# An antibody Fv against a Pseudonocardiaceae helix-turn-helix protein

Target sequence: MTVRLRVHVFDRMARAAGFRSDFQVAAAMGVNRSTVKRVKDGKLRPGPAFIGGALTALAPKKFEELFQVVDQERTE

Starting Fv: VH: QVQLQQSGGGLVQPGGSMKIFCAASGFTKRIPFMDWVRQSPEKGLEWVAEIFSFGDRTETYYAESVKGRFTITRDDSKSRMSLQMNSLRAEDTGIYYCSGILAEEEYWGQGTTVTVSS VL: DIQLTQTPLSLPVSLGDQASISCRSSQSLKESEDVYNLHWYLQKPGQSPKLLIYKASNRASGVPDRFSGSGSGTDFTLKISSVEAEDLGVYFCSQDLERITFGGGTKLEIK

The predicted pose of the binder on its target:
Amino acid sequence: MTVRLRVHVFDRMARAAGFRSDFQVAAAMGVNRSTVKRVKDGKLRPGPAFIGGALTALAPKKFEELFQVVDQERTE
Amino acid sequence: QVQLQQSGGGLVQPGGSMKIFCAASGFTKRIPFMDWVRQSPEKGLEWVAEIFSFGDRTETYYAESVKGRFTITRDDSKSRMSLQMNSLRAEDTGIYYCSGILAEEEYWGQGTTVTVSS
Amino acid sequence: DIQLTQTPLSLPVSLGDQASISCRSSQSLKESEDVYNLHWYLQKPGQSPKLLIYKASNRASGVPDRFSGSGSGTDFTLKISSVEAEDLGVYFCSQDLERITFGGGTKLEIK
Repeated sequence: MTVRLRVHVFDRMARAAGFRSDFQVAAAMGVNRSTVKRVKDGKLRPGPAFIGGALTALAPKKFEELFQVVDQERTE
Repeated sequence: QVQLQQSGGGLVQPGGSMKIFCAASGFTKRIPFMDWVRQSPEKGLEWVAEIFSFGDRTETYYAESVKGRFTITRDDSKSRMSLQMNSLRAEDTGIYYCSGILAEEEYWGQGTTVTVSS
Repeated sequence: DIQLTQTPLSLPVSLGDQASISCRSSQSLKESEDVYNLHWYLQKPGQSPKLLIYKASNRASGVPDRFSGSGSGTDFTLKISSVEAEDLGVYFCSQDLERITFGGGTKLEIK
């Protein structure tokens, strides 16, 4: 079990919250811009700091709006 | 009505100082990032400064051409952003706009003219 | 800094024509997969700029369907399918992948 970022939702919620770029949303989340880029590109799984920062800065109604819980063990 | 309303500006001599303002009215939440952008015939649209406020954190960012001379500040009790401009030069002449994004909408003030001339 | 070059500088049209404006950046504006930090504004005389298209292809609220944006990487295009009188003015592209910069503008005017 792991989580993936719903990138298009993240981008829409960032703009709704008043952040026009990954730089601005990273500042609000308290993480490096490179971390946001790597998570959005699928090159880094969201860690606790990313998840906590995103929930705080974007304030989704529920976790599943921003993140998808996926099953790593689907392949038999 | 939700809008950014600007005030201040006018004529000032080189080396002088001026302060311009941008007031947010009708907004239900604080705009986290606010910017100043200026416009002149010579350089077109040029970003000047940005202020970020989130929780107790405030961060400011400046274009190299104005760093050390301009100071952006924010007074949340008045829903107002300010730009203090010191050591003004002829190349600072232009129309100054404030802008920000909230609720997926981008807002711009009406513009404030700053003229630096002898 | 990322430089944006717009062409043409002036675009004379007749009402009803299709118009196409180009913006080229000095480096890729890709923020993430299929996301490009290139935006389009219209400024009418005596007014502040107004957002038309954000992130290359998304129309801002209230912008008519005749406006569309496309492109990727370093090359972007704004199209107006049938020019109306209210569309006249100066169009700017901008980027905010890094420090905000603007293109030099394209004046859309009646020939």

The site covered the target's Arg12 to Gly30, including a loop from Gly18 to Ser21, and reached Arg33, Lys37, Lys40, Asp41, Thr56 and Ala57. Binder residues are prefixed H: (heavy) or L: (light) and numbered sequentially along each chain, not by an antibody scheme. Unprefixed residues belong to the target.

Nothing was measured; all structures and binding effects were computed. Each design was built on and compared with the incumbent, the best design so far.

## The Lys40 edge and the Arg15 helix

L:S32I replaced a CDR-L1 serine that lay against Lys40. Predicted affinity turned out lower. No reliable pose emerged, so the cause was unclear, though a branched hydrocarbon may have suited this charged edge poorly.

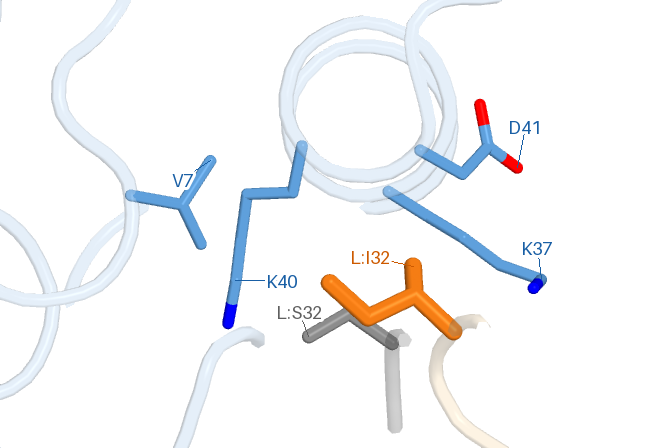
L:S32I near Lys37, Lys40 and Asp41, with the old side chain gray, the new one orange and target residues blue. In every panel, a dashed line is a polar contact in that particular model; the discussion ignores those that don't recur across predictions.

H:E104G removed a CDR-H3 side chain that rested on Arg15 and Ala16. The variant was expected to bind more tightly and became the incumbent. The glycine backbone hydrogen-bonded to Arg15, including to its main chain. The glutamate had formed no salt bridge there, so its charge had probably contributed little.

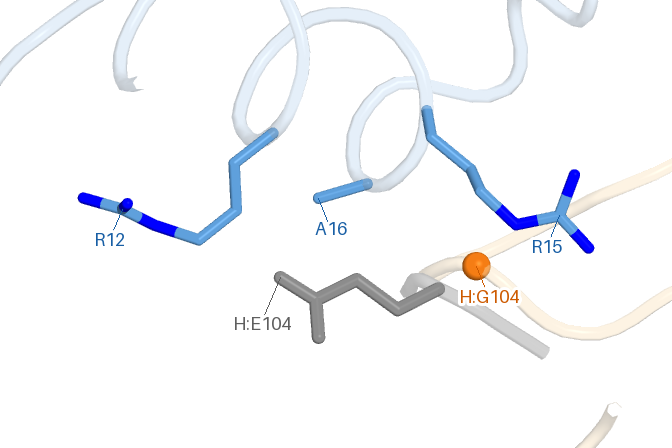
H:E104G beside Arg12, Arg15 and Ala16.

## The alanine patch and CDR-H3

H:F52V shortened a CDR-H2 residue that covered Ala27 and Ala28. Predicted binding was far weaker, and the complex could not be modelled with confidence. Alanines offer a shallow nonpolar surface, which a broad ring probably covered better than valine could.

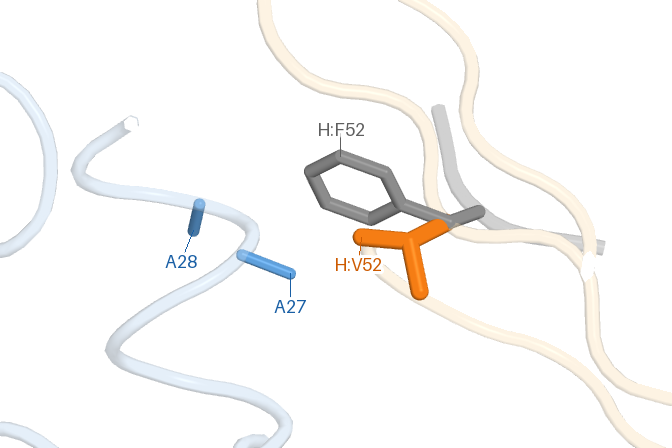
H:F52V opposite Ala27 and Ala28.

H:A103N/H:G104F changed two neighbors whose backbones hydrogen-bonded to Ala16 and Arg15, respectively. Computed affinity went up, and both substitutions were carried forward. H:Asn103 kept the main-chain bond, while H:Phe104 traded glycine's bonds for packing on Arg12, Arg15 and Ala16. Aromatic rings pair well with arginine side chains, a plausible explanation, although neither substitution was tested alone.

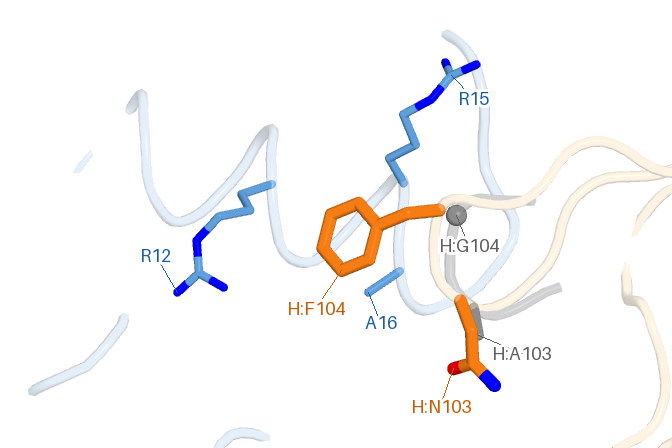
H:A103N/H:G104F along Arg12, Arg15 and Ala16.

H:N103R/H:E106D altered the residue bonded to Ala16 and a glutamate that formed salt bridges with Arg15 and Arg20. The modelled complex suggested looser binding. H:Arg103 preserved the backbone bond, but the shorter H:Asp106 reached only Arg20. H:Ser99 gained a hydrogen bond to Arg20, and L:Lys55 lost its own. Either the reduced reach or an added positive charge near target arginines could have been responsible.

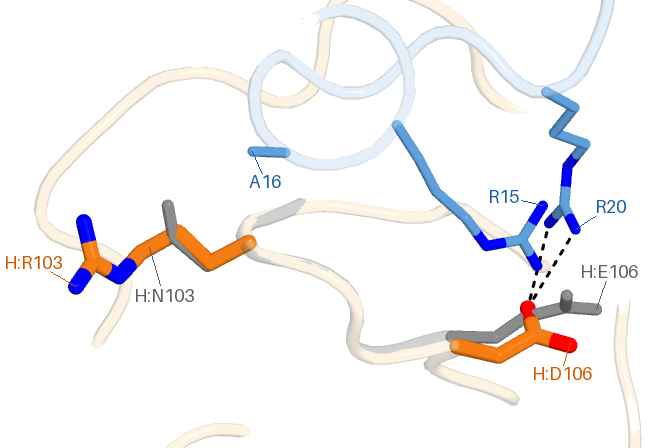
H:N103R/H:E106D with Arg15, Ala16 and Arg20.

## Around the Gly18–Ser21 loop

H:F33D/L:K55L replaced a CDR-H1 ring lying on Phe19 and Gln24, along with a CDR-L2 lysine hydrogen-bonded to the Arg20 backbone. The variant was predicted to lose much of its affinity and gave no dependable pose. Aspartate put charge on a largely nonpolar patch, and leucine had no side-chain donor; either might have hurt.

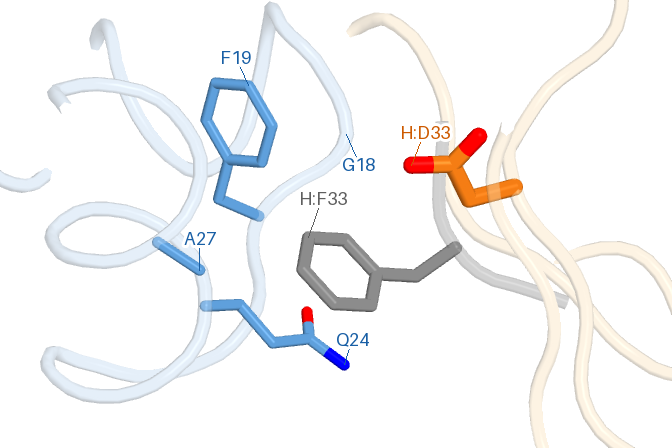
H:F33D, laid onto the earlier design's pose, with Gly18, Phe19, Gln24 and Ala27.

L:N37Y enlarged a CDR-L1 residue that only grazed Arg20 and Ser21. Predicted affinity turned out much lower. With no trustworthy pose, crowding was only a guess, but slight contact evidently did not guarantee room for a ring.

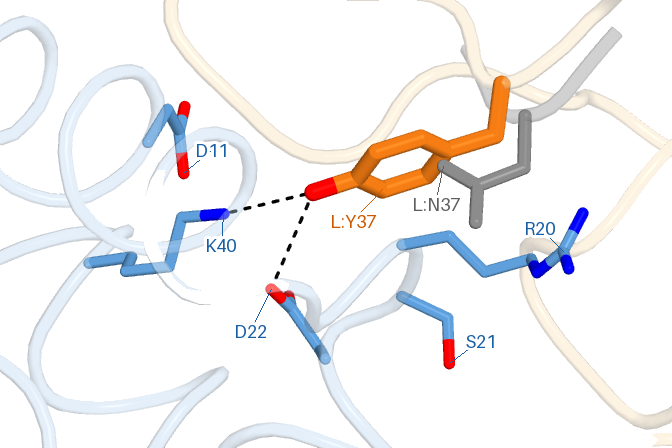
L:N37Y near Arg20, Ser21 and Asp22.

H:E50M/H:F52I changed the glutamate hydrogen-bonded to Gln24 and the ring over Ala27 and Ala28. The design was expected to bind far more weakly. H:Met50 leaned on Phe23 without replacing that bond, and H:Ile52 met Gln24 and Ala28 but missed Ala27. L:Asp96 gained a backbone bond with Ser21, while H:Phe33 left Phe19 and L:Leu97 released Arg33. The lost polar partner and thinner cover of the alanines may both have mattered.

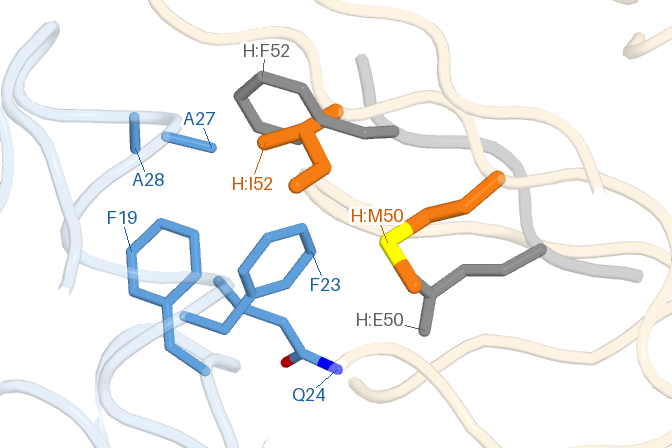
H:E50M/H:F52I facing Phe23, Gln24, Ala27 and Ala28.

H:S99E/L:K55Y replaced a serine that just brushed Arg20 and the lysine bonded to that arginine's backbone. Computed binding was much weaker. Yet H:Glu99 and L:Asp96 both formed salt bridges with Arg20, and L:Tyr55 kept the backbone bond while touching Arg15. L:Glu33 lost its bond to Asp41. These contacts did not explain so large a drop, though burying extra charge can cost more than a salt bridge returns.

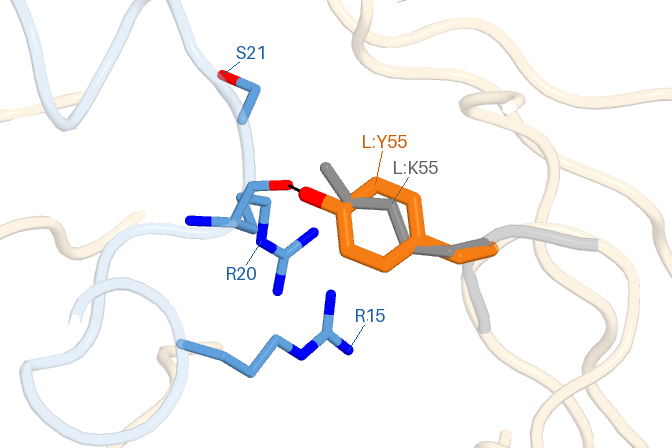
H:S99E/L:K55Y, showing L:K55Y beside Arg15, Arg20 and Ser21.

H:F33L exchanged the ring on Phe19 and Gln24 for an aliphatic side chain. Predicted affinity fell sharply. H:Leu33 touched Arg20 and Gln24, leaving Phe19 to H:Phe52. H:Ser99 picked up Arg20, but the bonds from H:Arg57 to the Ala28 backbone and from L:Lys55 to the Arg20 backbone disappeared. Together with the aspartate variant, this suggested that the position needed an aromatic shape as well as hydrophobicity.

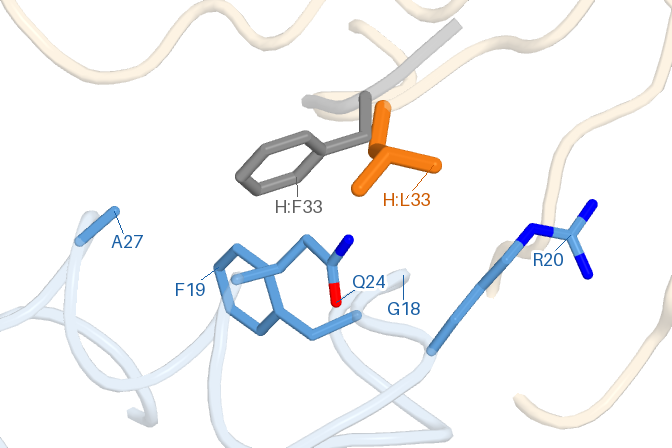
H:F33L among Phe19, Arg20 and Gln24.

L:D96P replaced a CDR-L3 aspartate that lay against Arg20. The model suggested that binding loosened. Proline kept that contact and added a backbone bond with Ser21, and H:Ser99 bonded to Arg20. However, L:Lys55 and L:Leu97 lost their bonds to Arg20 and Arg33. Proline's rigidity, or the loss of an acid near arginine, may have unsettled the region.

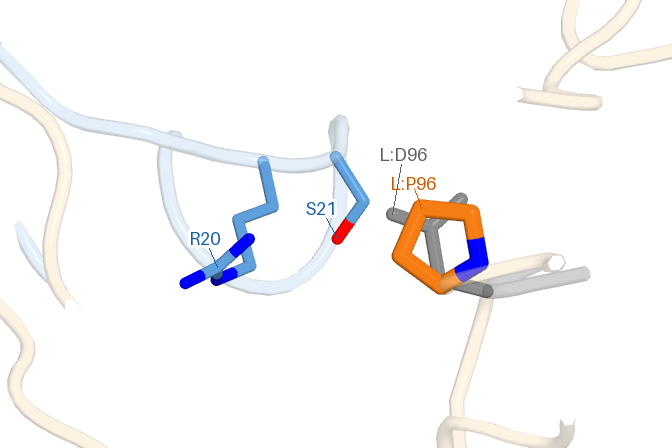
L:D96P next to Arg20 and Ser21.

## The alanine patch and light-chain contacts

H:F52L/L:E31D changed the ring on the alanines and a glutamate that touched Ser21, hydrogen-bonded to the Asp22 backbone despite their like charges, and paired with Lys40. The variant lost a great deal of predicted affinity. H:Leu52 covered only Ala27. L:Asp31 retained Lys40 but lost the backbone bond and sat near both Asp11 and Asp22, probably adding repulsion. The bonds from L:Glu33 to Asp41 and L:Lys55 to Arg20 also vanished.

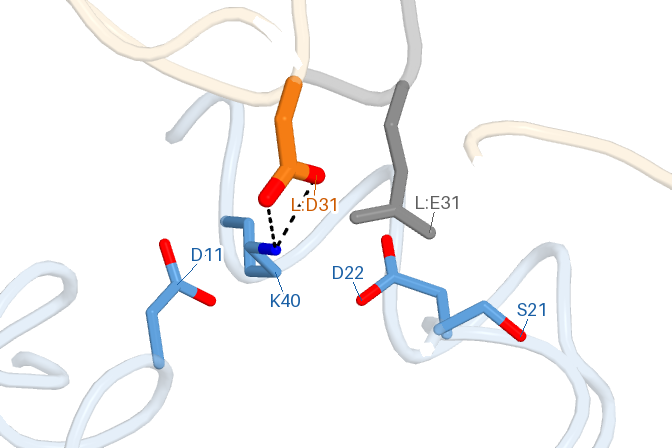
H:F52L/L:E31D, showing L:E31D with Asp11, Ser21, Asp22 and Lys40.

H:F52L/L:Y54K combined the same leucine with replacement of a framework tyrosine that rested on Arg15. Modelled affinity turned out lower. H:Leu52 now covered only Ala28, and L:Lys54 found no lasting partner, perhaps being repelled by Arg15. New contacts with Ala17, Ser21 and Arg33 came with lost packing on Phe23, Arg15 and Lys40. Neither leucine-containing design spanned both alanines.

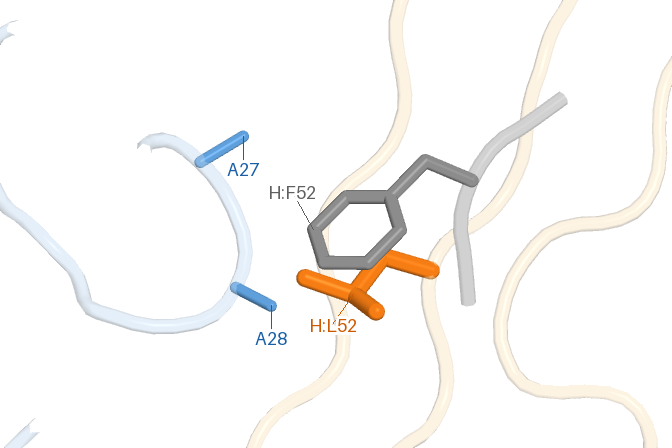
H:F52L/L:Y54K, showing H:F52L against Ala27 and Ala28.

## Arg15 and Arg20

H:E106P/L:N37L replaced the glutamate paired with both arginines and the asparagine at the fringe of Arg20 and Ser21. Much weaker binding was expected. H:Pro106 made no persistent contact, while L:Leu37 lay against Ser21. Other residues gained contacts with Ala17 and Arg20 but lost packing on Ala27, Phe23 and Arg15. Removing the salt bridges was a likely cost, though the two substitutions could not be separated.

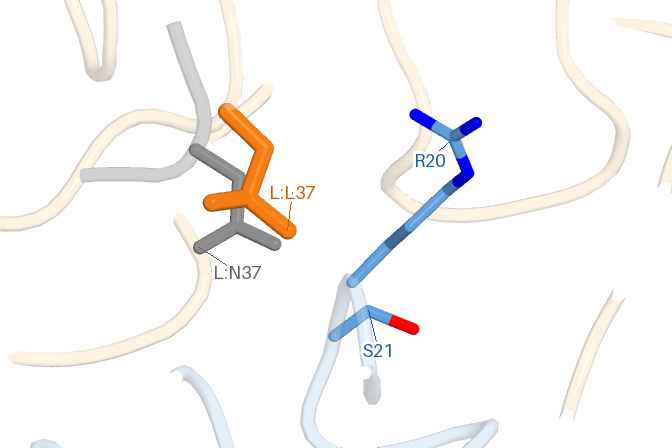
H:E106P/L:N37L, showing L:N37L by Arg20 and Ser21.

H:I101M changed a CDR-H3 residue that sat on Arg15 and Gly18. Predicted binding was stronger, and this design became the incumbent. Methionine kept both contacts and extended to Phe19 and Arg20, although L:Ser32 left Lys40 and L:Asp96 left Arg20. The longer, unbranched side chain probably followed the target loop more closely.

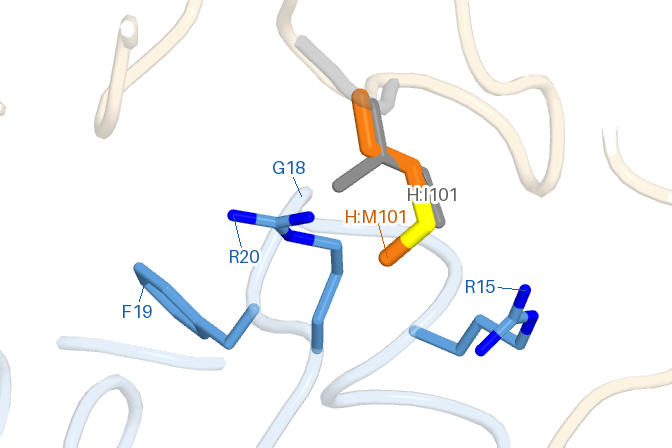
H:I101M against Arg15, Gly18, Phe19 and Arg20.

## The whole interface

The best design carried H:I101M/H:A103N/H:E104F, all in CDR-H3. It had a confidently modelled interface and was predicted to bind far better than the starting Fv.

Final Fv: VH: QVQLQQSGGGLVQPGGSMKIFCAASGFTKRIPFMDWVRQSPEKGLEWVAEIFSFGDRTETYYAESVKGRFTITRDDSKSRMSLQMNSLRAEDTGIYYCSGMLNFEEYWGQGTTVTVSS VL: DIQLTQTPLSLPVSLGDQASISCRSSQSLKESEDVYNLHWYLQKPGQSPKLLIYKASNRASGVPDRFSGSGSGTDFTLKISSVEAEDLGVYFCSQDLERITFGGGTKLEIK

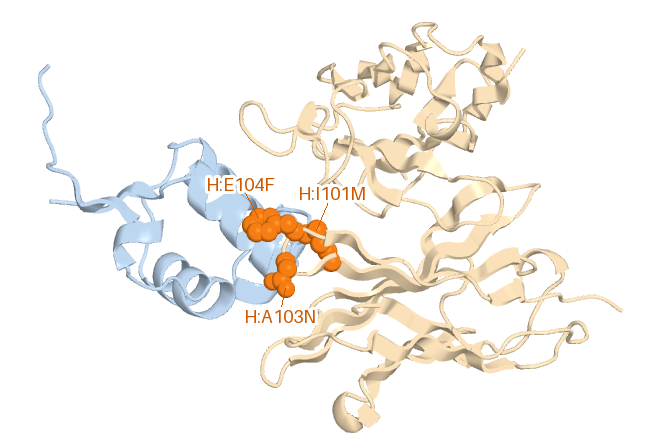
The final complex, with the target pale blue, the binder pale orange and side chains that differ from the start as orange spheres.

The predictions favored a flexible hydrophobic side chain at H:101, spanning Arg15 and Gly18 to Arg20. They also favored H:Asn103 and H:Phe104 as a pair, with a backbone bond to Ala16 and a ring against Arg12 and Arg15. The clearest residues to preserve were H:Phe33, over Phe19 and Gln24, and H:Phe52, across Ala27 and Ala28.

Paired substitutions gave weaker support for keeping glutamates at H:50 for Gln24, H:106 for Arg20 and L:31 for the Asp22 backbone, along with L:Tyr54 on Arg15 and L:Lys55 on the Arg20 backbone. H:Phe54 on Thr56 and Ala57, H:Arg57 on the Ala27 and Ala28 backbone, and H:Tyr61 on Phe23 also contributed contacts but were never varied.

The predictions disfavored shrinking the phenylalanines at H:33 and H:52, adding bulk at L:32 or L:37, and placing proline at L:96. Extra salt bridges to Arg20 were no assurance of better predicted binding.